# Reading an antibody interface on CutA

A phenylalanine, next to a glutamate in a loop, marks one end of this site on CutA, a divalent-cation tolerance protein from Pseudomonadota. The rest is mostly helical and rich in leucine and glutamate. The binder is an antibody Fv.

Target: MSTDYCVIYCTCPNQETAENLSALLLEKRLVACLNIVPNLSSHYIWQGKITKGEELLLVMKTKTSKLTQVEGLILEVHPYEFPEFIAMPIIYGNRQYLDWVNEVVD

Starting design: VH: EVQLQQSGAEIVRSGASVKLSCAASGFTSTSIFIHWVKQRPEQGLEWIGWIHLYNGYTAYAPKFQGKATMTADTSSNTAYLQLSRLTSEDTAVYFCNGYIKRDGQPPLNYWGQGTTLTVSS VL: DVLMTQTPLSLPVSLGDQASISCRSSQSLLRPDGITQLEWYLQKPGQSPKLLIYKVSNRYSGVPDRFSGSGSGTDFTLKISRVEAEDLGVYYCFQKQVNQYTFGGGTKLEIK

Modelled complex:
Amino acid sequence: MSTDYCVIYCTCPNQETAENLSALLLEKRLVACLNIVPNLSSHYIWQGKITKGEELLLVMKTKTSKLTQVEGLILEVHPYEFPEFIAMPIIYGNRQYLDWVNEVVD
Amino acid sequence: EVQLQQSGAEIVRSGASVKLSCAASGFTSTSIFIHWVKQRPEQGLEWIGWIHLYNGYTAYAPKFQGKATMTADTSSNTAYLQLSRLTSEDTAVYFCNGYIKRDGQPPLNYWGQGTTLTVSS
Amino acid sequence: DVLMTQTPLSLPVSLGDQASISCRSSQSLLRPDGITQLEWYLQKPGQSPKLLIYKVSNRYSGVPDRFSGSGSGTDFTLKISRVEAEDLGVYYCFQKQVNQYTFGGGTKLEIK
């Protein structure tokens, strides 16, 4: 069971990228809100090696119908060639909050 | 080395549709944006939009929404530009441009040779 | 829509002269992250455009150092310190705000 809404995770290399993406996504009404979560210690496998980095996390809330437009903007603007972009369905949210998301997202 | 090969010149009647192609080769990245650019005779350049070659996401300039449709075929690494309800204002050269951003490096920027479209009455 | 105004429309020069081309946007191109996506292209007759400068002032690979870009906000300039025959053609500025990409009208660099 899920709603027509989703949470999207996208990592950023620095505060400036996070702020720029946040401003653009909100200005275009592609997301209702987002959180910039600082101070990630990212650990991943890259070219066969365990690699570490410092990043920030964008946590976005929007309609599932906007996923392709959100990803398109991020791919266009994000400095990474292959930015992390994953979406999870919102299985439940309070009605007033989800109604607000619907009203704000264009 | 990266190459963008565009389809050949087209002469098409007013009111019809046409589909132009841009085949990309010689690249190592799968994150390639193909931009389409229009140039009317003796005039400047106009940006039509971009398509991401492998996931098919698009963005269009407002002037070309409803006129242009961009698609991609990942099996052949080919982007397509379809133009509908052609008029004499669609007579132009259409370029494709491959753009790849890279971490800490200059962008990769490659152009196709252009396709001449002539719309006859 | 972001309007890009180039001046002059035509710039006649003698070989070896310095050339200066202006591009003005109808709104600031400065992003919150401090980046300005402003490019310069050269199109020679019968050819596709060729990237010269990206992000206002960075020369693309293979572009001679006689080309330089500068500017901020709404006002941008391309300079050619010593014009050579291979530099003749039409120059375009190009701004890349999301979903609002626009070219300037072009400046023809030609021999007097």
């Amino acid at each position: 069971m899920s709603t027509d809404y989703c949470v999207i995770y996208c990592t950023c290399p620095n505060q400036e990228t996070a702020e720029n993406l946040s401003a653009l996504l909100l200005e275009k009404r592609l997301v209702a809100c987002l959180n910039i979560v600082p101070n990630l210690s990212s650990h991943y496998i890259w070219q066969g090696k365990i690699t570490k980095g410092e990043e920030l996390l964008l946590v976005m809330k929007t309609k599932t119908s906007k996923l392709t437009q959100v990803e398109g903007l991020i791919l266009e603007v994000h400095p990474y060639e292959f930015p992390e972009f994953i979406a999870m369905p919102i299985i439940y949210g309070n009605r007033q909050y989800l109604d607000w998301v619907n009203e704000v997202v264009d | 080395e990266v190459q963008l090969q565009q389809s050949g010149a087209e002469i098409v009647r007013s009111g019809a549709s046409v589909k132009l192609s841009c085949a990309a080769s010689g690249f190592t990245s799968t994150s390639i944006f193909i931009h389409w650019v229009k140039q009317r005779p003796e005039q400047g350049l106009e940006w039509i939009g971009w398509i991401h070659l492998y996931n098919g996401y698009t963005a269009y300039a407002p002037k070309f929404q409803g006129k242009a449709t961009m698609t991609a075929d990942t099996s052949s690494n080919t982007a397509y530009l379809q133009l509908s309800r052609l008029t004499s204002e669609d007579t132009a050269v259409y370029f494709c441009n491959g753009y790849i951003k890279r971490d800490g490096q200059p962008p990769l920027n490659y152009w196709g040779q252009g396709t001449t479209l002539t719309v006859s009455s | 829509d972001v309007l890009m105004t180039q001046t002059p429309l035509s710039l006649p020069v003698s070989l070896g002269d310095q050339a200066s081309i202006s591009c003005r946007s109808s709104q600031s191109l400065l992003r919150p992250d401090g980046i300005t996506q402003l490019e310069w292209y050269l199109q020679k007759p019968g050819q596709s455009p060729k990237l010269l400068i990206y992000k206002v002032s960075n020369r693309y690979s293979g572009v001679p150092d006689r080309f330089s870009g500068s500017g901020s906000g709404t006002d941008f300039t391309l300079k050619i310190s010593r014009v050579e025959a291979e530099d003749l053609g039409v120059y375009y500025c190009f701004q890349k705000q999301v979903n609002q990409y626009t070219f300037g009208g072009g400046t023809k660099l030609e021999i007097k």

All structures and changes in binding here come from computation, not experiment. Numbering is sequential along each chain. Binder residues are marked heavy or light, and unmarked ones are the target's. Each mutant is built on and compared with the baseline, the best design so far.

## Heavy S29G + S31E

Would you keep this mutant or drop it? Drop it; predicted binding suffers. Both serines hydrogen-bond to E81, and heavy S31 also rests against F82. The mutant has no reliable pose, but losing both hydroxyls and bringing a negative charge near E81 could explain the decline.

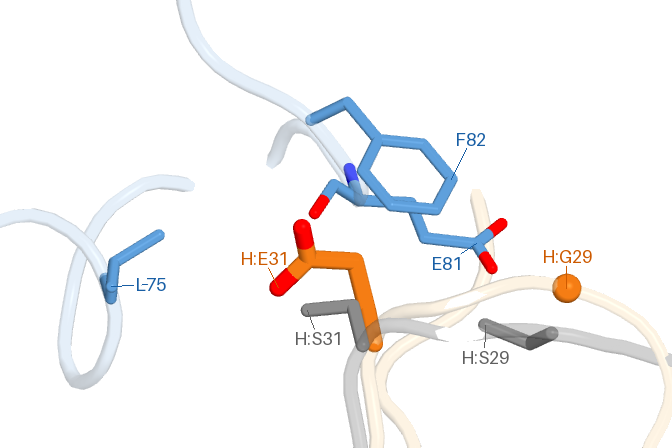
Heavy S29G + S31E overlaid on the earlier pose near L75, E81 and F82, with old side chains gray, new ones orange and target residues blue. Here and below, any dashes link polar atoms that lie close in one sampled model; the description keeps to bonds found in a majority of the models.

## Heavy T30K + F33I

Can you tell whether these swaps affect binding? They seem to: predicted binding weakens. Heavy T30 only grazes F82, while heavy F33 lies against L75 and E76. Isoleucine may cover that surface less well than a ring, though the new pose is too uncertain to say.

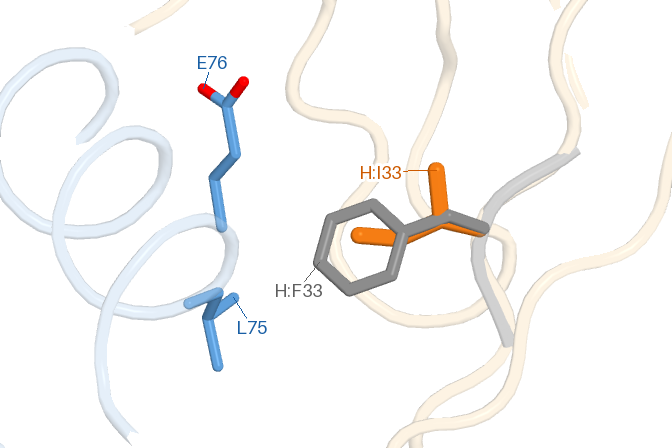
Heavy F33I overlaid on the earlier pose beside L75 and E76.

## Light P32V + V98L

What would you expect from this pair? Expect weaker binding, likely. Light P32 touches N20, and light V98 nestles among L24, K28, L73 and E76. Leucine branches farther from the backbone and may fit poorly there, but no trustworthy pose emerges to check.

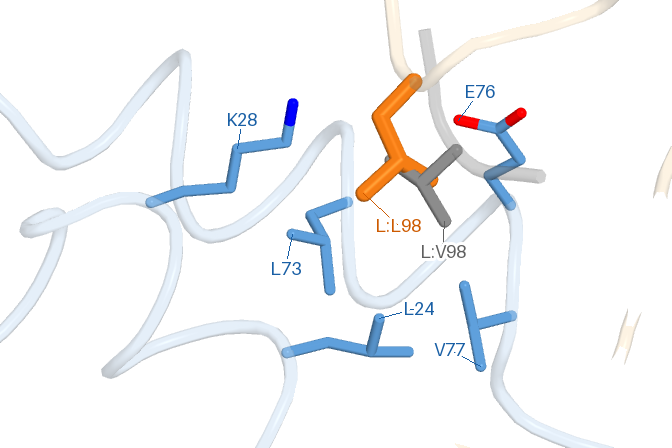
Light V98L among L24, K28, L73, E76 and V77.

## Heavy R102K and light P32I + N99G

Would these swaps compromise the binder's hold? Unlikely; it is predicted to tighten, and this mutant becomes the baseline. Heavy K102 brushes E81, where arginine had no steady contact. Light I32 trades proline's packing on N20 for a faint touch on N20 and A23, and light G99 grazes E76 but no longer K28. Such faint contacts do not explain the gain.

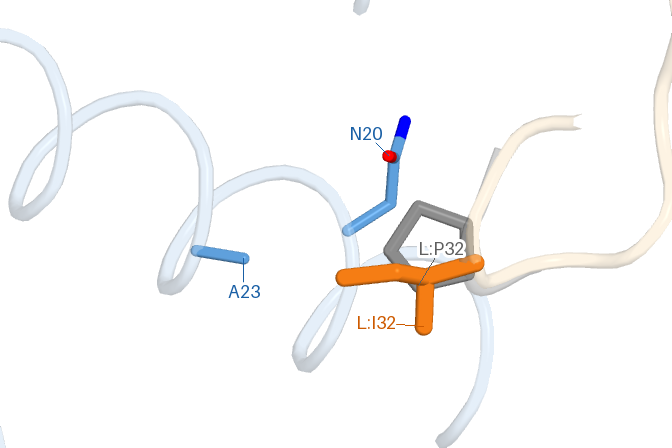
Light P32I beside N20 and A23.

## Heavy S29R + Y57P

Is this pair harmful or helpful? Very helpful, by prediction, and both swaps carry forward. Heavy R29 gives up serine's hydrogen bond to E81 and just reaches F82. Heavy P57 keeps tyrosine's packing on E71 and L75 but loses T68 and the hydrogen bond to E71.

Neighbors take over: heavy N55 now bonds to E71, and heavy S31 and Y54 pack on F82. A compact, rigid proline may let its loop settle better, though the arginine could share the credit.

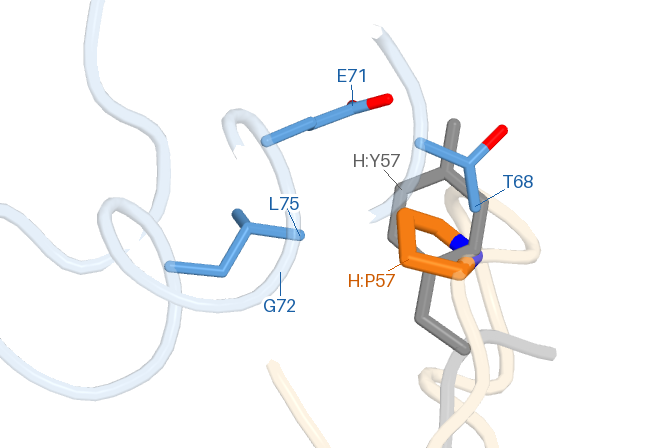
Heavy Y57P beside T68, E71, G72 and L75.

## Heavy N55S + P57A + D103S

Is this mutant one to keep? Drop it; modelled binding falls. Heavy position 55 loses its hydrogen bond to E71, position 57 its packing on E71 and L75, and position 103 its hold on Y80 and the E81 backbone. The smaller replacements probably just fall short of the surface.

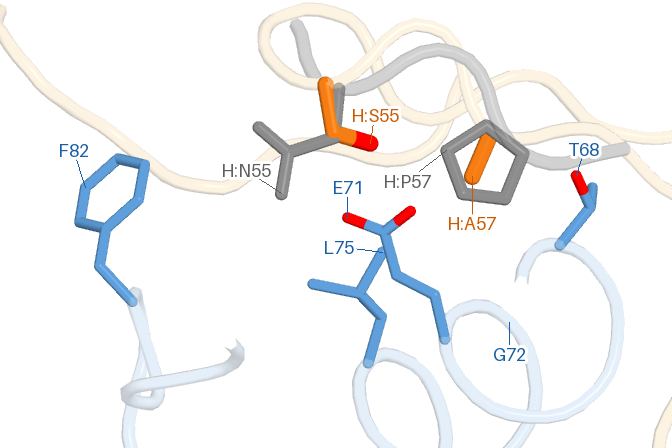
Heavy N55S + P57A near T68, E71, G72, L75 and F82.

## Heavy S31Y + H52F

Do these aromatic swaps affect binding? Apparently so: it weakens in the model. Heavy F52 packs on L75 as histidine did. Heavy Y31 keeps F82 but loses serine's bond to the E81 backbone, and heavy Y54 leaves F82, suggesting crowding. A new salt bridge from heavy K102 to E81 is not enough to compensate.

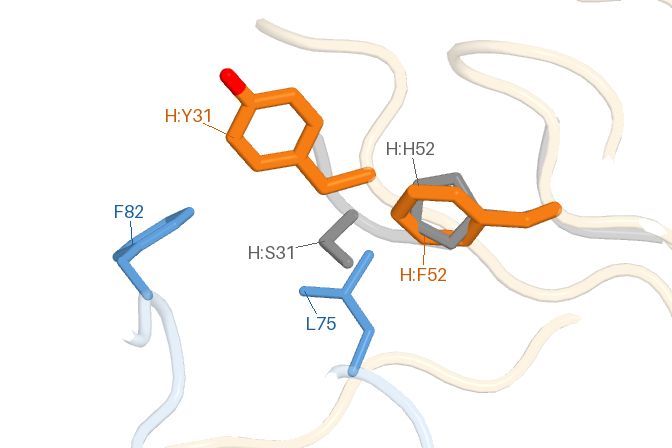
Heavy S31Y + H52F near L75 and F82, with the old binder overlaid on the new pose.

## Light I32L + Y101T

What should happen with these swaps? Expect binding to weaken. In this baseline, light I32 packs on A23 and L24, whereas leucine only skims N20 and A23. Light Y101 lies against E76 and hydrogen-bonds to it, and threonine seems too short to do the same. Either loss could matter.

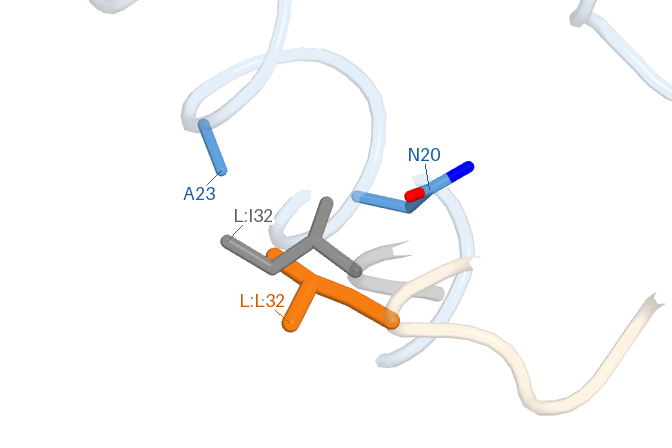
Light I32L near N20 and A23, with the old binder overlaid on the new pose.

## Heavy P106E and light V98I

Is this pair likely to loosen the hold? No; computed binding improves, making this the new baseline. Heavy position 106 has no steady contact before or after. Light I98 loses valine's backbone hydrogen bond to K28 but keeps packing on K28, L73 and E76 and adds L24 and V77. Isoleucine plausibly fills this largely hydrophobic patch while preserving valine's branching, though an indirect effect of heavy E106 remains possible.

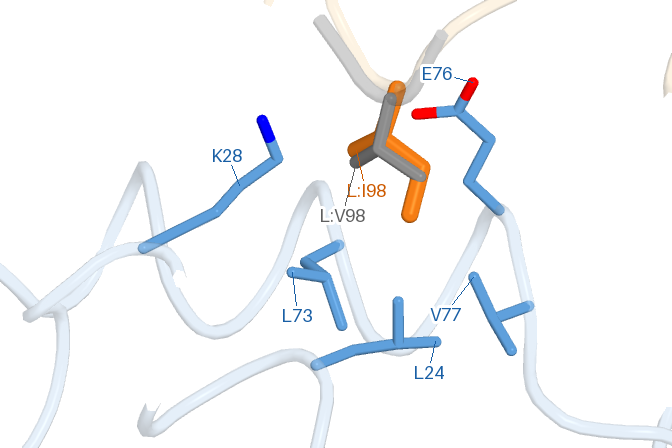
Light V98I among L24, K28, L73, E76 and V77.

## Heavy S31N and light Q37E

Do these swaps help or harm? They harm, according to the prediction. Light position 37 has no lasting contact either way. Heavy N31 still touches E81 but loses serine's hydrogen bonds to it and the packing on F82. Even a modestly larger polar side chain seems to fit badly here.

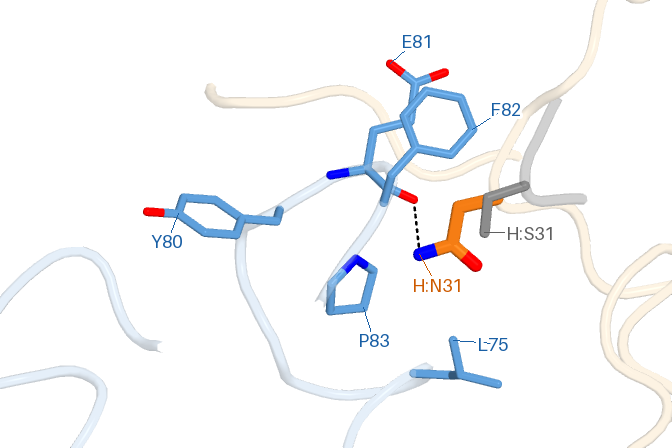
Heavy S31N near L75, Y80, E81, F82 and P83.

## Heavy R29S + P57Y and light I98V

Would you keep these returns to the starting residues? Drop them; predicted binding suffers badly. Heavy S29 and Y57 regain their hydrogen bonds to E81 and E71, but heavy S31 loosens on E81 and heavy Y54 leaves F82. Light V98 loses L24, L73 and V77. The restored bonds appear to be worth less than the fit around them.

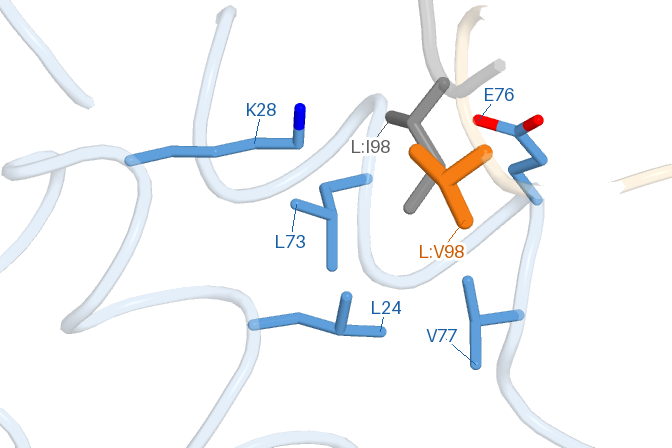
Light I98V among L24, K28, L73, E76 and V77.

## Heavy D103Y and light D33Y

Can you tell whether these tyrosines matter? They seem to: modelled binding weakens sharply. Heavy Y103 adds P13 and Y80 to aspartate's contact with P79. Light Y33 keeps N20 but trades L24 for E19, and neighboring light I32 loses A23, L24 and E27. The bulky rings may push that loop off the helix.

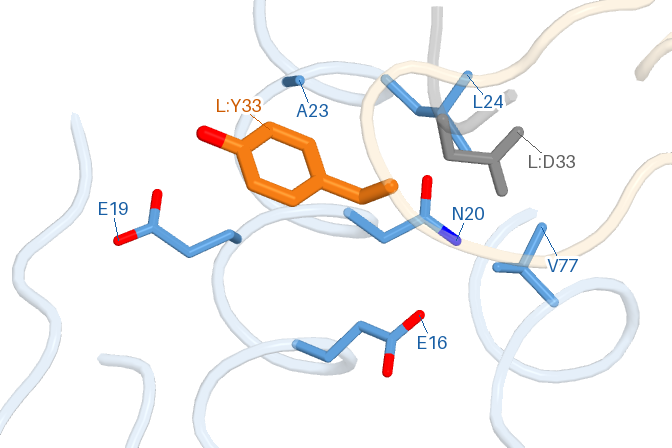
Light D33Y near E16, E19, N20, A23, L24 and V77.

## Heavy S31D + K101S and light I32L

What would you expect from this combination? Expect much weaker binding. Heavy D31 puts a negative charge beside E81 and loses serine's hydrogen bonds. Heavy K101 bonds to the backbone of L75 and H78, where a helix ends and exposed carbonyls suit a positive charge; serine makes no steady contact. Light L32 also lets go of L24. Any of these could contribute.

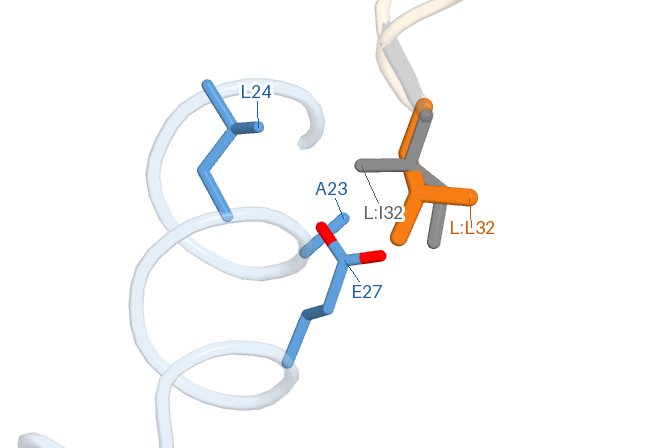
Light I32L beside A23, L24 and E27.

## Heavy Y54H + N55D and light I32V

Would this mutant compromise the hold? Yes, the prediction says so. Heavy H54 loses tyrosine's contact with F82. Heavy D55 replaces a hydrogen-bond donor with a charge that probably repels E71. The shorter light V32 keeps A23 and L24 but misses E27.

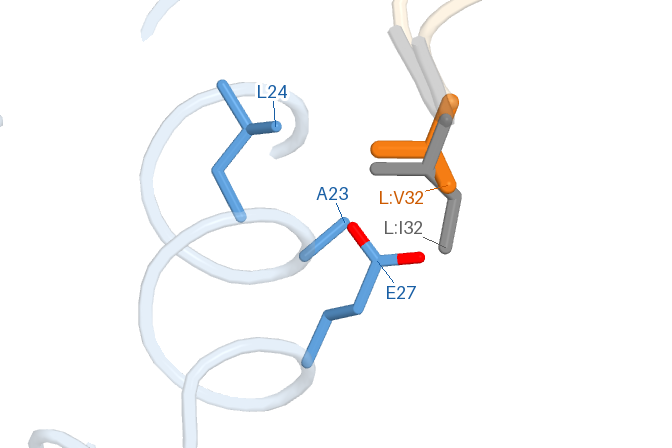
Light I32V beside A23, L24 and E27.

## Heavy R29Y + F33L + K101R

Are these swaps harmful or helpful? Very harmful, as computed. In the baseline, heavy R29 grazes E81 and F82, heavy F33 covers L75, and heavy K101 bonds to the target's backbone. Arginine keeps lysine's charge but may be too broad for that spot. With no dependable pose, the cause stays open.

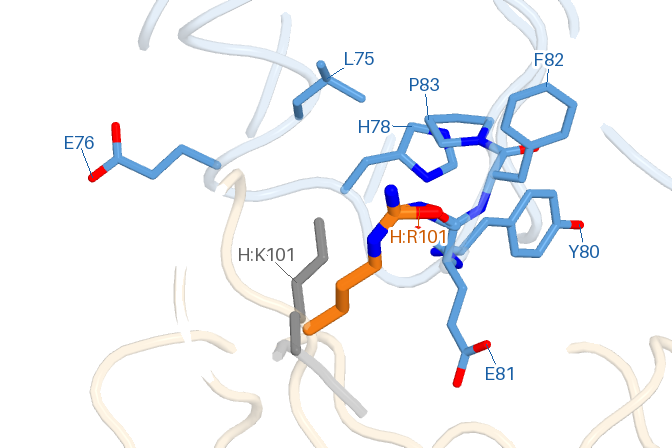
Heavy K101R near L75, E76, H78, Y80, E81, F82 and P83.

## What CutA wants from a binder

The best design carries heavy S29R + Y57P + R102K + P106E and light P32I + V98I + N99G. It has a confidently modelled interface and is predicted to bind far better than the start.

Final design: VH: EVQLQQSGAEIVRSGASVKLSCAASGFTRTSIFIHWVKQRPEQGLEWIGWIHLYNGPTAYAPKFQGKATMTADTSSNTAYLQLSRLTSEDTAVYFCNGYIKKDGQEPLNYWGQGTTLTVSS VL: DVLMTQTPLSLPVSLGDQASISCRSSQSLLRIDGITQLEWYLQKPGQSPKLLIYKVSNRYSGVPDRFSGSGSGTDFTLKISRVEAEDLGVYYCFQKQIGQYTFGGGTKLEIK

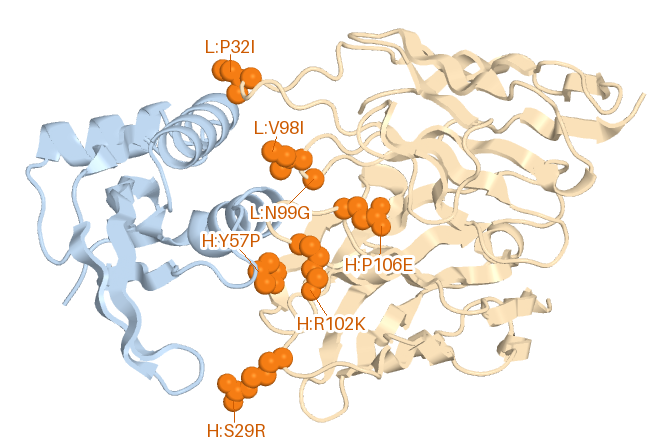
The final complex, with the target pale blue, the binder pale orange and side chains that differ from the start as orange spheres.

Because swaps always came in groups, preferences at single positions are inferences. The predictions favor hydrophobic cover for L75 from heavy F33, H52 and a compact P57. They favor isoleucine at light 98, against L24, L73 and V77, and at light 32, against A23, L24 and E27.

At the E81 and F82 loop, they favor a small serine at heavy 31 and a tyrosine at heavy 54. Elsewhere they favor hydrogen-bond donors with the reach of heavy N55 for E71, light Y101 for E76, and heavy K101 for the backbone of L75 and H78.

They argue against acidic side chains facing E71 or E81, anything larger than serine at heavy 31, leucine at light 32 or 98, and the pair of tyrosines at light 33 and heavy 103. Above all, they favor side chains that leave their neighbors well seated.